Changing an antibody Fv against a Streptomyces DUF6086 family protein

The target is a DUF6086 family protein from Streptomyces, possibly one domain of it: MSYTFDIGDDTLWGPVDSVARIFLGTVRTLSEEYRVPSGVGDDLMGMVEIDPAEFAGFVQRVLAERASSLHPYKDMLLDGVLPILIALADRGRMGVTGRTPEEHAYLEGVRARKLPMLAPGD

The starting Fv is: VH: EVQLVQSGAEVKKPGESLKISCKGSGYTSTKNFIGWVRQMPGKGLEWMGIIYISDSDTRYSPSFQGQVTISADKSITTAYLQWSSLKASDTAMYYCARIKNSPKYLLLHWGQGTLVTVSS VL: DIVMTQTPLSSPVTLGQPASISCRSSQSVVSIFGRNMLYWLQQRPGQPPRLLIYEGSKRASGVPDRFSGSGAGTDFTLKISRVEAEDVGVYYCMQFLNDLATFGGGTKVEIK

In silico complex, binder last:
Amino acid sequence: MSYTFDIGDDTLWGPVDSVARIFLGTVRTLSEEYRVPSGVGDDLMGMVEIDPAEFAGFVQRVLAERASSLHPYKDMLLDGVLPILIALADRGRMGVTGRTPEEHAYLEGVRARKLPMLAPGD
Amino acid sequence: EVQLVQSGAEVKKPGESLKISCKGSGYTSTKNFIGWVRQMPGKGLEWMGIIYISDSDTRYSPSFQGQVTISADKSITTAYLQWSSLKASDTAMYYCARIKNSPKYLLLHWGQGTLVTVSS
Amino acid sequence: DIVMTQTPLSSPVTLGQPASISCRSSQSVVSIFGRNMLYWLQQRPGQPPRLLIYEGSKRASGVPDRFSGSGAGTDFTLKISRVEAEDVGVYYCMQFLNDLATFGGGTKVEIK
């Protein structure tokens, strides 16, 4: 079955199980690496609650790490998930903003792509 | 204030049907889970099952599968526990609990309980 | 099913003295995010259960700091640093790792 990623009554994303499990694993790994809470909870019957304040802080931390990075392979790995994190934060109206020119440019680039499917049943 | 209000005490005879309720108030979301717990007289707590109010998706504890029916009416944020044919061994206190597993905290609120007595 | 074993079954304590309750699970209760999906409940006489501790060690809102939880994986402990009269009741551990919860058998705390 699919997962849902929710804030209260709002479903932000409904990926299929395999996408959800990879996403959750990646979020856990980044949360541990950067020692910040992700704001992403454990699922219950496929339902995952997101704490918007913690999640926004998590996205800001990963964005800061990516935007200031001099590590091209780390950049490639982070580019696999950070656009999804930004899209979720934007759907949740969490107010993720660029604090440096590099962060602003990254956000602008992701937002211009209009990622095609962050809806239930992806 | 979040509250779970359960239907009143019941006195029944074996073989009768029964449906008891657990109504949530202090929140409007249907994206909530309600669990049911049995406590037989003088005994501990036993998990019966859980339902997601929004879509009625339900999971039963193995020993309760096929013994009771858990259902919901999302329009009034209410969960139900139902027997088609009561037994004397169904005599117990029945609690409902609201579960919302936030990454920052846990919401686990309990109803006041419904005493069900089944005797000849 | 994850079996939860609680000891002792009864804990008579002198008012103001500590109490300690043990809970052991038949398998790990650690989630994919590394959270201990272990909960402690208090049931005062004639009342519904009340959440005291979640994730093995975090106090629920409004729970006094004389209650503390510790442990990880399969072995957990609830401690009451100084038992008060209002602490009389039965304490349960509960695991809720997946979609199926199970309870320990309960520990009755009473003033001797």
């Amino acid at each position: 079955m699919s997962y849902t990623f929710d804030i209260g009554d709002d479903t932000l994303w409904g990926p299929v199980d395999s996408v959800a499990r990879i996403f959750l694993g990646t979020v856990r790994t980044l949360s541990e690496e950067y020692r910040v809470p992700s704001g992403v909870g454990d699922d219950l019957m496929g339902m995952v609650e997101i704490d918007p304040a913690e999640f926004a802080g998590f996205v800001q931390r990963v964005l800061a790490e990516r935007a200031s990075s001099l590590h091209p392979y780390k950049d490639m790995l982070l580019d696999g998930v950070l656009p999804i994190l930004i899209a979720l934060a934007d759907r949740g109206r969490m107010g993720v903003t660029g604090r440096t020119p590099e962060e602003h440019a990254y956000l602008e680039g992701v937002r211009a792509r209009k990622l095609p499917m962050l809806a239930p049943g992806d | 204030e979040v509250q779970l209000v359960q239907s009143g005490a019941e006195v029944k005879k074996p073989g009768e049907s029964l449906k008891i309720s657990c109504k949530g108030s202090g929140y409007t979301s249907t994206k909530n889970f309600i669990g049911w717990v049995r406590q037989m007289p003088g005994k501990g707590l036993e998990w019966m099952g859980i339902i997601y109010i929004s879509d009625s998706d339900t999971r039963y504890s193995p020993s309760f599968q096929g013994q009771v029916t858990i259902s919901a009416d999302k329009s009034i944020t209410t969960a139900y526990l139902q027997w088609s044919s009561l037994k004397a061994s169904d005599t117990a206190m029945y609690y409902c609990a609201r579960i919302k597993n936030s990454p920052k905290y846990l919401l686990l609120h309990w109803g006041q309980g419904t005493l069900v007595t089944v005797s000849s | 099913d994850i079996v939860m074993t609680q000891t002792p079954l009864s804990s008579p304590v002198t008012l103001g003295q500590p109490a300690s309750i043990s809970c052991r699970s038949s398998q790990s209760v650690v989630s994919i995010f590394g959270r201990n999906m272990l909960y402690w409940l208090q049931q005062r006489p004639g009342q519904p259960p009340r959440l005291l501790i979640y994730e093995g060690s975090k106090r629920a809102s409004g729970v006094p700091d004389r209650f503390s939880g510790s442990g990880a994986g399969t072995d957990f402990t609830l401690k009451i640093s100084r038992v008060e009269a209002e602490d009389v009741g039965v304490y349960y551990c509960m695991q809720f790792l997946n979609d199926l919860a199970t309870f320990g058998g309960g520990t009755k705390v009473e003033i001797k």

The site centres on a target loop running from Ser38 to Met45, with strand residues such as Met47 and Glu49 and a helix carrying Leu24, Val27 and Arg28. Antibody residues are marked HC (heavy chain) or LC (light chain) and numbered sequentially along each chain; unmarked residues are the target's. All structures and effects on binding here are computed, not measured.

The first trial, LC R35Q, is predicted to bind worse than the starting design. LC Arg35 forms a salt bridge with Asp42 and a hydrogen bond to the Val40 backbone. The shorter, neutral glutamine only grazes Asp42, and LC Phe33 loses its packing on Val40. A new salt bridge from HC Lys104 to Asp51 apparently cannot compensate.

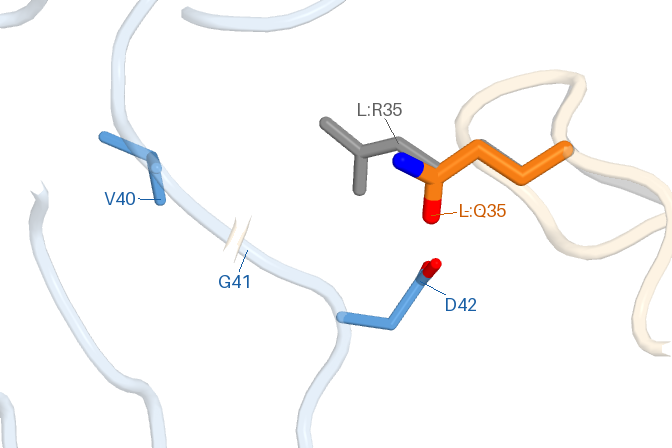
LC R35Q beside Val40, Gly41 and Asp42, with the old side chain gray, the new one orange and target residues blue. Each close-up shows one of several predicted models, with close polar atoms joined by dashes; the description keeps to bonds found in a majority of the models.

With HC I50V, predicted binding is weaker. HC Ile50 rests against both Leu44 and Met45, whereas valine, one carbon smaller, reaches only Met45. The lost hydrophobic contact is the likely cost.

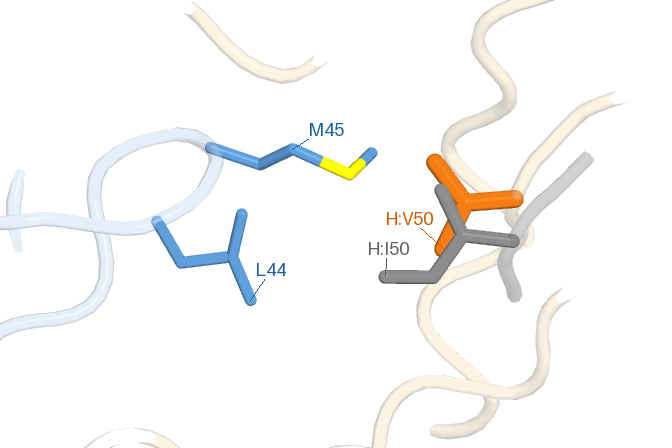
HC I50V with Leu44 and Met45.

LC S31N is expected to hurt badly. LC Ser31 sits against Asp42 and hydrogen-bonds to it. Asparagine can also donate a hydrogen bond, but this variant yields no reliable model of the complex, so its contacts cannot be read.

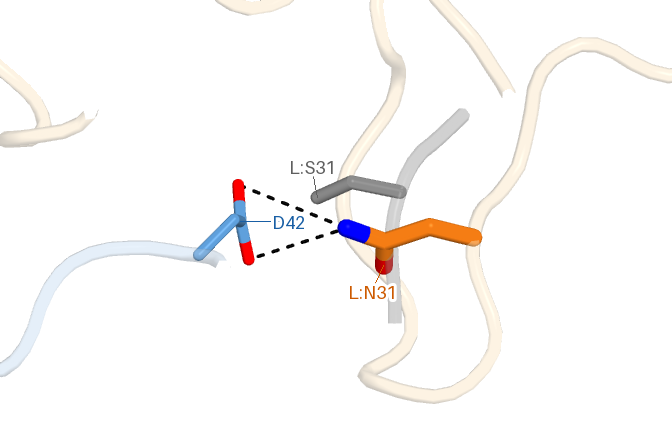
LC S31N next to Asp42.

LC S31K, at the same position, is predicted to bind far worse. A lysine might seem a natural partner for Asp42, yet the antibody again cannot be placed with confidence. There may simply be no room for a long side chain where the serine fits.

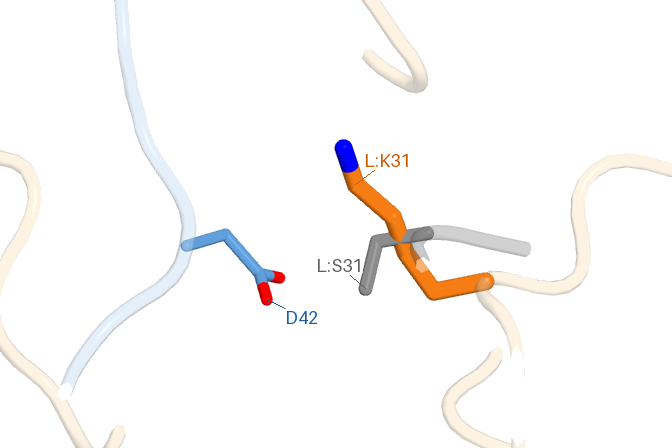
LC S31K next to Asp42.

Predicted binding is also much weaker with LC S31V. Valine is branched, lacks the hydroxyl that bonds to Asp42, and leaves the binding mode uncertain too. Together, the three replacements suggest that this position needs both small size and a hydrogen bond donor.

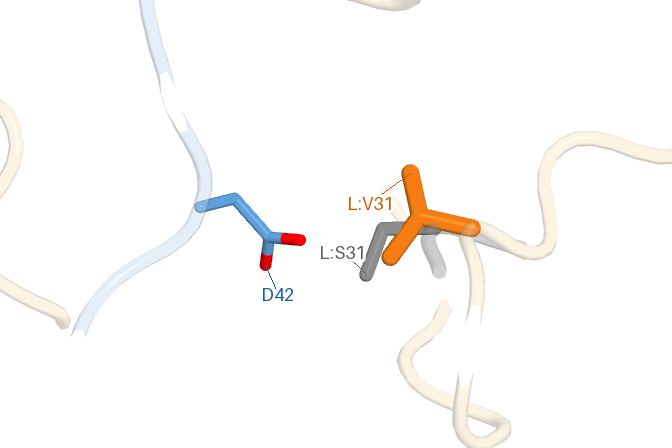
LC S31V near Asp42, with the variant laid onto the earlier design's pose.

HC I99M is expected to hurt. Both isoleucine and methionine only brush Leu44, so the contacts do not explain the difference.

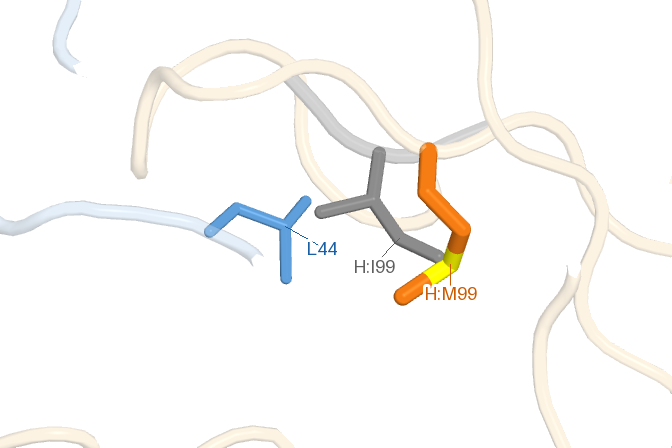
HC I99M beside Leu44.

HC D57N is predicted to bind better and replaces the starting design as the current lead. Either residue lies against Met45, but elsewhere HC Lys31 gains packing and a backbone hydrogen bond with Gly8, and HC Ile99 settles onto Leu44. A neutral amide plausibly suits a hydrophobic neighbour, on a generally acidic site, better than a carboxylate does.

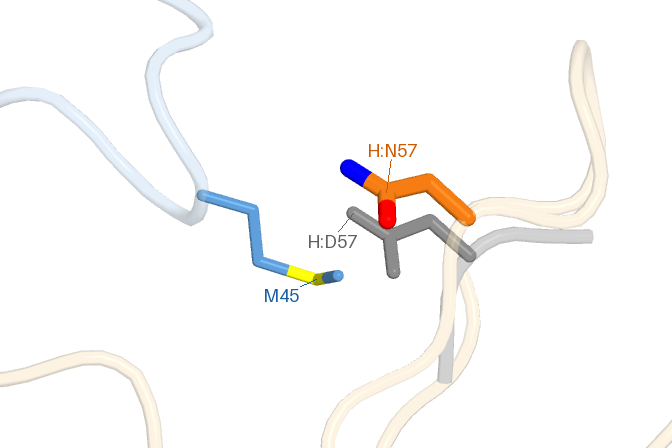
HC D57N beside Met45.

Adding LC L100Q to that lead weakens predicted binding. Neither side chain holds a consistent contact with the target, so the interface offers no explanation. The leucine might help support the antibody's own loops.

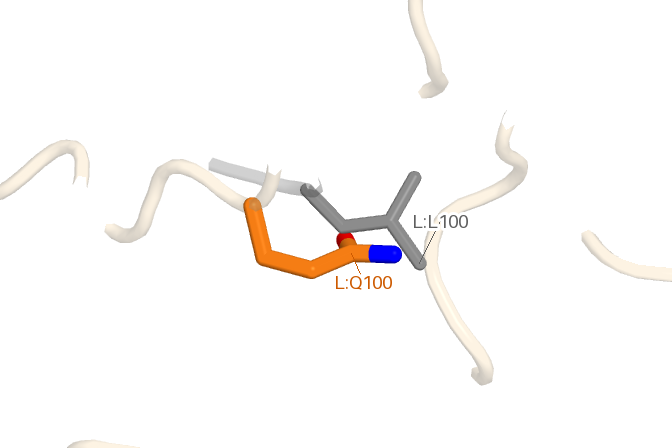
LC L100Q, with no target residue near enough to draw.

HC P103L is predicted to bind worse. The proline, in the third heavy-chain binding loop, lies against Glu49, Ile50 and Asp51, while leucine finds no lasting contact. The Gly8 and Leu44 contacts that came with HC D57N disappear as well, although HC Asn101 gains a hydrogen bond to the Met47 backbone and LC Ser31 gains packing on Asp42. Such scattered shifts suggest that the rigid proline helps set the loop's shape.

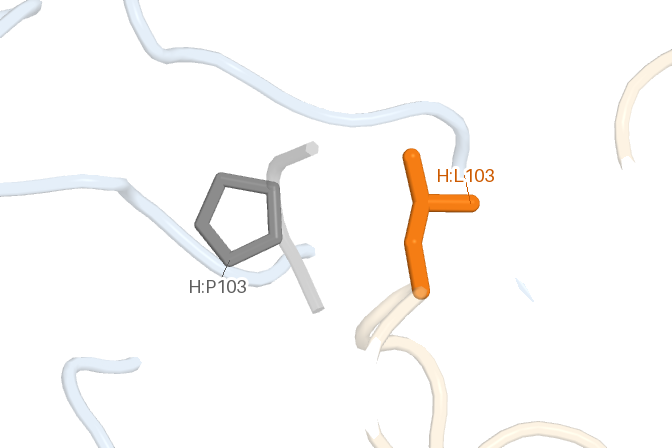
HC P103L, with the old binder laid onto the new pose and no target residue near enough to draw.

Next door, HC K104I is expected to hurt. In the current lead HC Lys104 makes a salt bridge with Glu54. Isoleucine has no charge to offer and makes no stable contact in its place, which probably accounts for the loss.

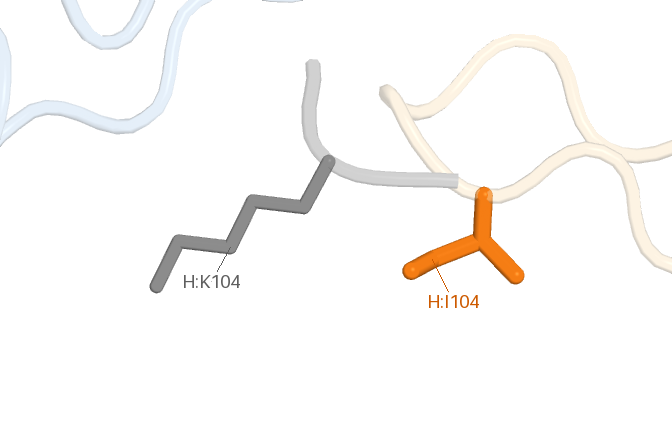
HC K104I, with the old binder laid onto the new pose and no target residue within drawing range.

LC M37K gives stronger predicted binding and joins HC D57N in the current lead. The methionine has no regular partner on the target, but lysine forms a salt bridge with Asp42, which LC Ser31 and LC Arg35 already engage. Meanwhile LC Ile32 trades its backbone hydrogen bond to Arg28 for packing against that residue. The added charge pair is the likeliest source of the gain. Compared with LC S31K, it suggests that a lysine near Asp42 helps only from a position with suitable room and reach.

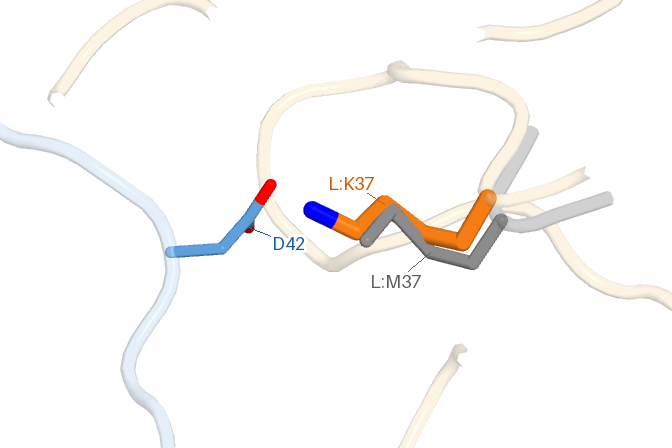
LC M37K with Asp42.

HC N101D is predicted to bind worse than this lead. The asparagine hydrogen-bonds to the Asp42 backbone and leans on Leu44; aspartate does neither and merely skims Glu49. Its side chain cannot donate a hydrogen bond, and the acidic surroundings may repel it. HC Lys100 picks up a salt bridge with Glu49, and HC Pro103 swaps Ile50 for Gly39 and Val40, evidently without making up the loss.

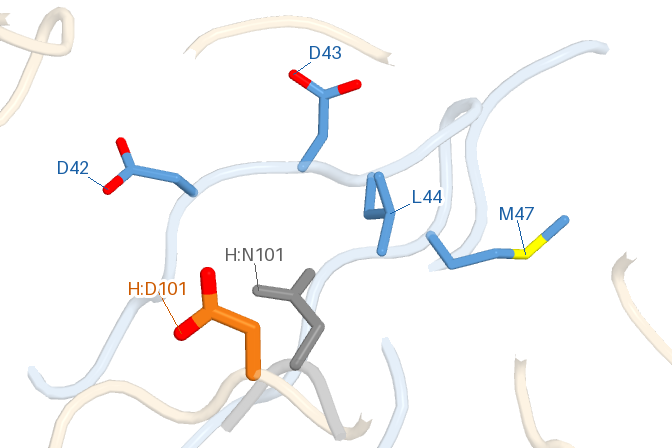
HC N101D with Asp42, Asp43, Leu44 and Met47.

With LC F33K, predicted binding is far weaker. LC Phe33 spans the helix (Leu24, Val27, Arg28) and the loop (Val40, Gly41, Asp42). Lysine keeps Leu24 and the loop contacts, and adds hydrogen bonds to Ser38 and the Val40 backbone, but loses Val27 and Arg28. LC Ile32 returns from packing on Arg28 to hydrogen-bonding with it. Putting a positive charge in a largely hydrophobic spot beside an arginine probably costs more than the new bonds repay.

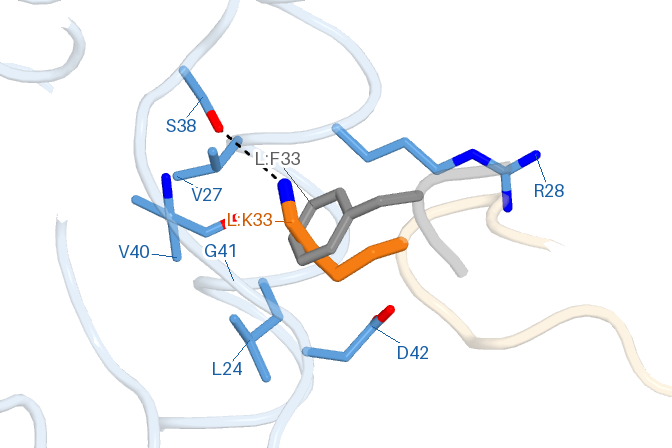
LC F33K among Leu24, Val27, Arg28, Ser38 and Val40 through Asp42.

LC F33L is expected to help and is carried into the current lead. Leucine touches the same helix and loop residues as phenylalanine, so an aromatic ring seems unnecessary. HC Lys100 gains a salt bridge with Glu49 and HC Pro103 adds Gly39 and Val40, while HC Lys104 loses its Glu54 salt bridge and LC Ile32 its packing on Arg28. The smaller hydrophobic side chain may let the whole Fv seat more favorably.

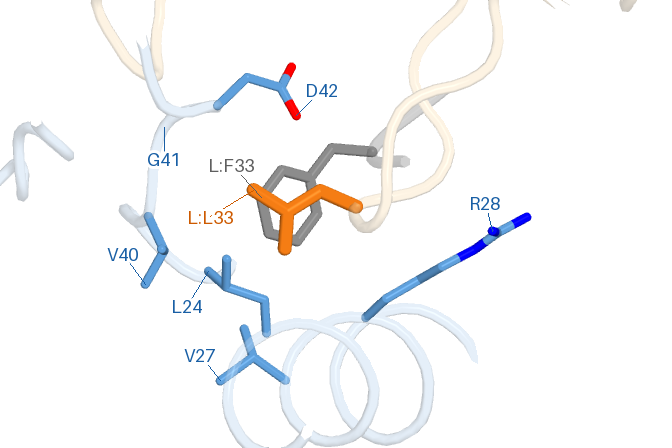
LC F33L among Leu24, Val27, Arg28 and Val40 through Asp42.

The best design overall combines HC D57N, LC M37K and LC F33L. It has a confidently modelled interface and is predicted to bind far better than the start. Its sequence is: VH: EVQLVQSGAEVKKPGESLKISCKGSGYTSTKNFIGWVRQMPGKGLEWMGIIYISDSNTRYSPSFQGQVTISADKSITTAYLQWSSLKASDTAMYYCARIKNSPKYLLLHWGQGTLVTVSS VL: DIVMTQTPLSSPVTLGQPASISCRSSQSVVSILGRNKLYWLQQRPGQPPRLLIYEGSKRASGVPDRFSGSGAGTDFTLKISRVEAEDVGVYYCMQFLNDLATFGGGTKVEIK

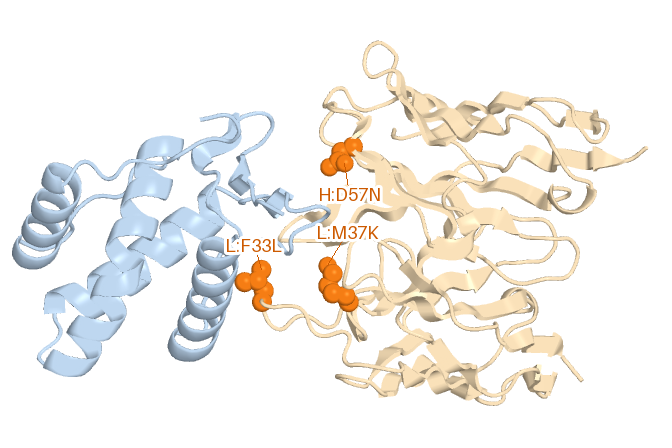
The final complex, with the target pale blue, the binder pale orange and the side chains from HC D57N, LC M37K and LC F33L as orange spheres.

For this target, the predictions favor surrounding Asp42 with donors and positive charge: a small serine at LC 31, arginine at LC 35, lysine at LC 37, and HC Asn101 bonding to its backbone. They favor a hydrophobic residue at LC 33 between helix and loop, with leucine the best of those tried. Leu44, Met45 and Met47 are covered largely by nonpolar and aromatic side chains, including HC Phe33, HC Ile50, HC Tyr52, HC Ile99 and LC Phe96, with a neutral amide preferred at HC 57. Around the edge, HC Lys31, HC Lys100 and HC Lys104 pair with Asp6, Glu49 and Asp51, while HC Pro103 lies close against the target.

The changes to avoid, by the same predictions, are enlarging LC Ser31, putting lysine at LC 33, placing aspartate at HC 57 or HC 101, removing the positive charge at LC 35 or HC 104, and trimming HC Ile50. HC Pro103, HC Ile99 and LC Leu100 are also best kept, even though the last has no steady partner on the target.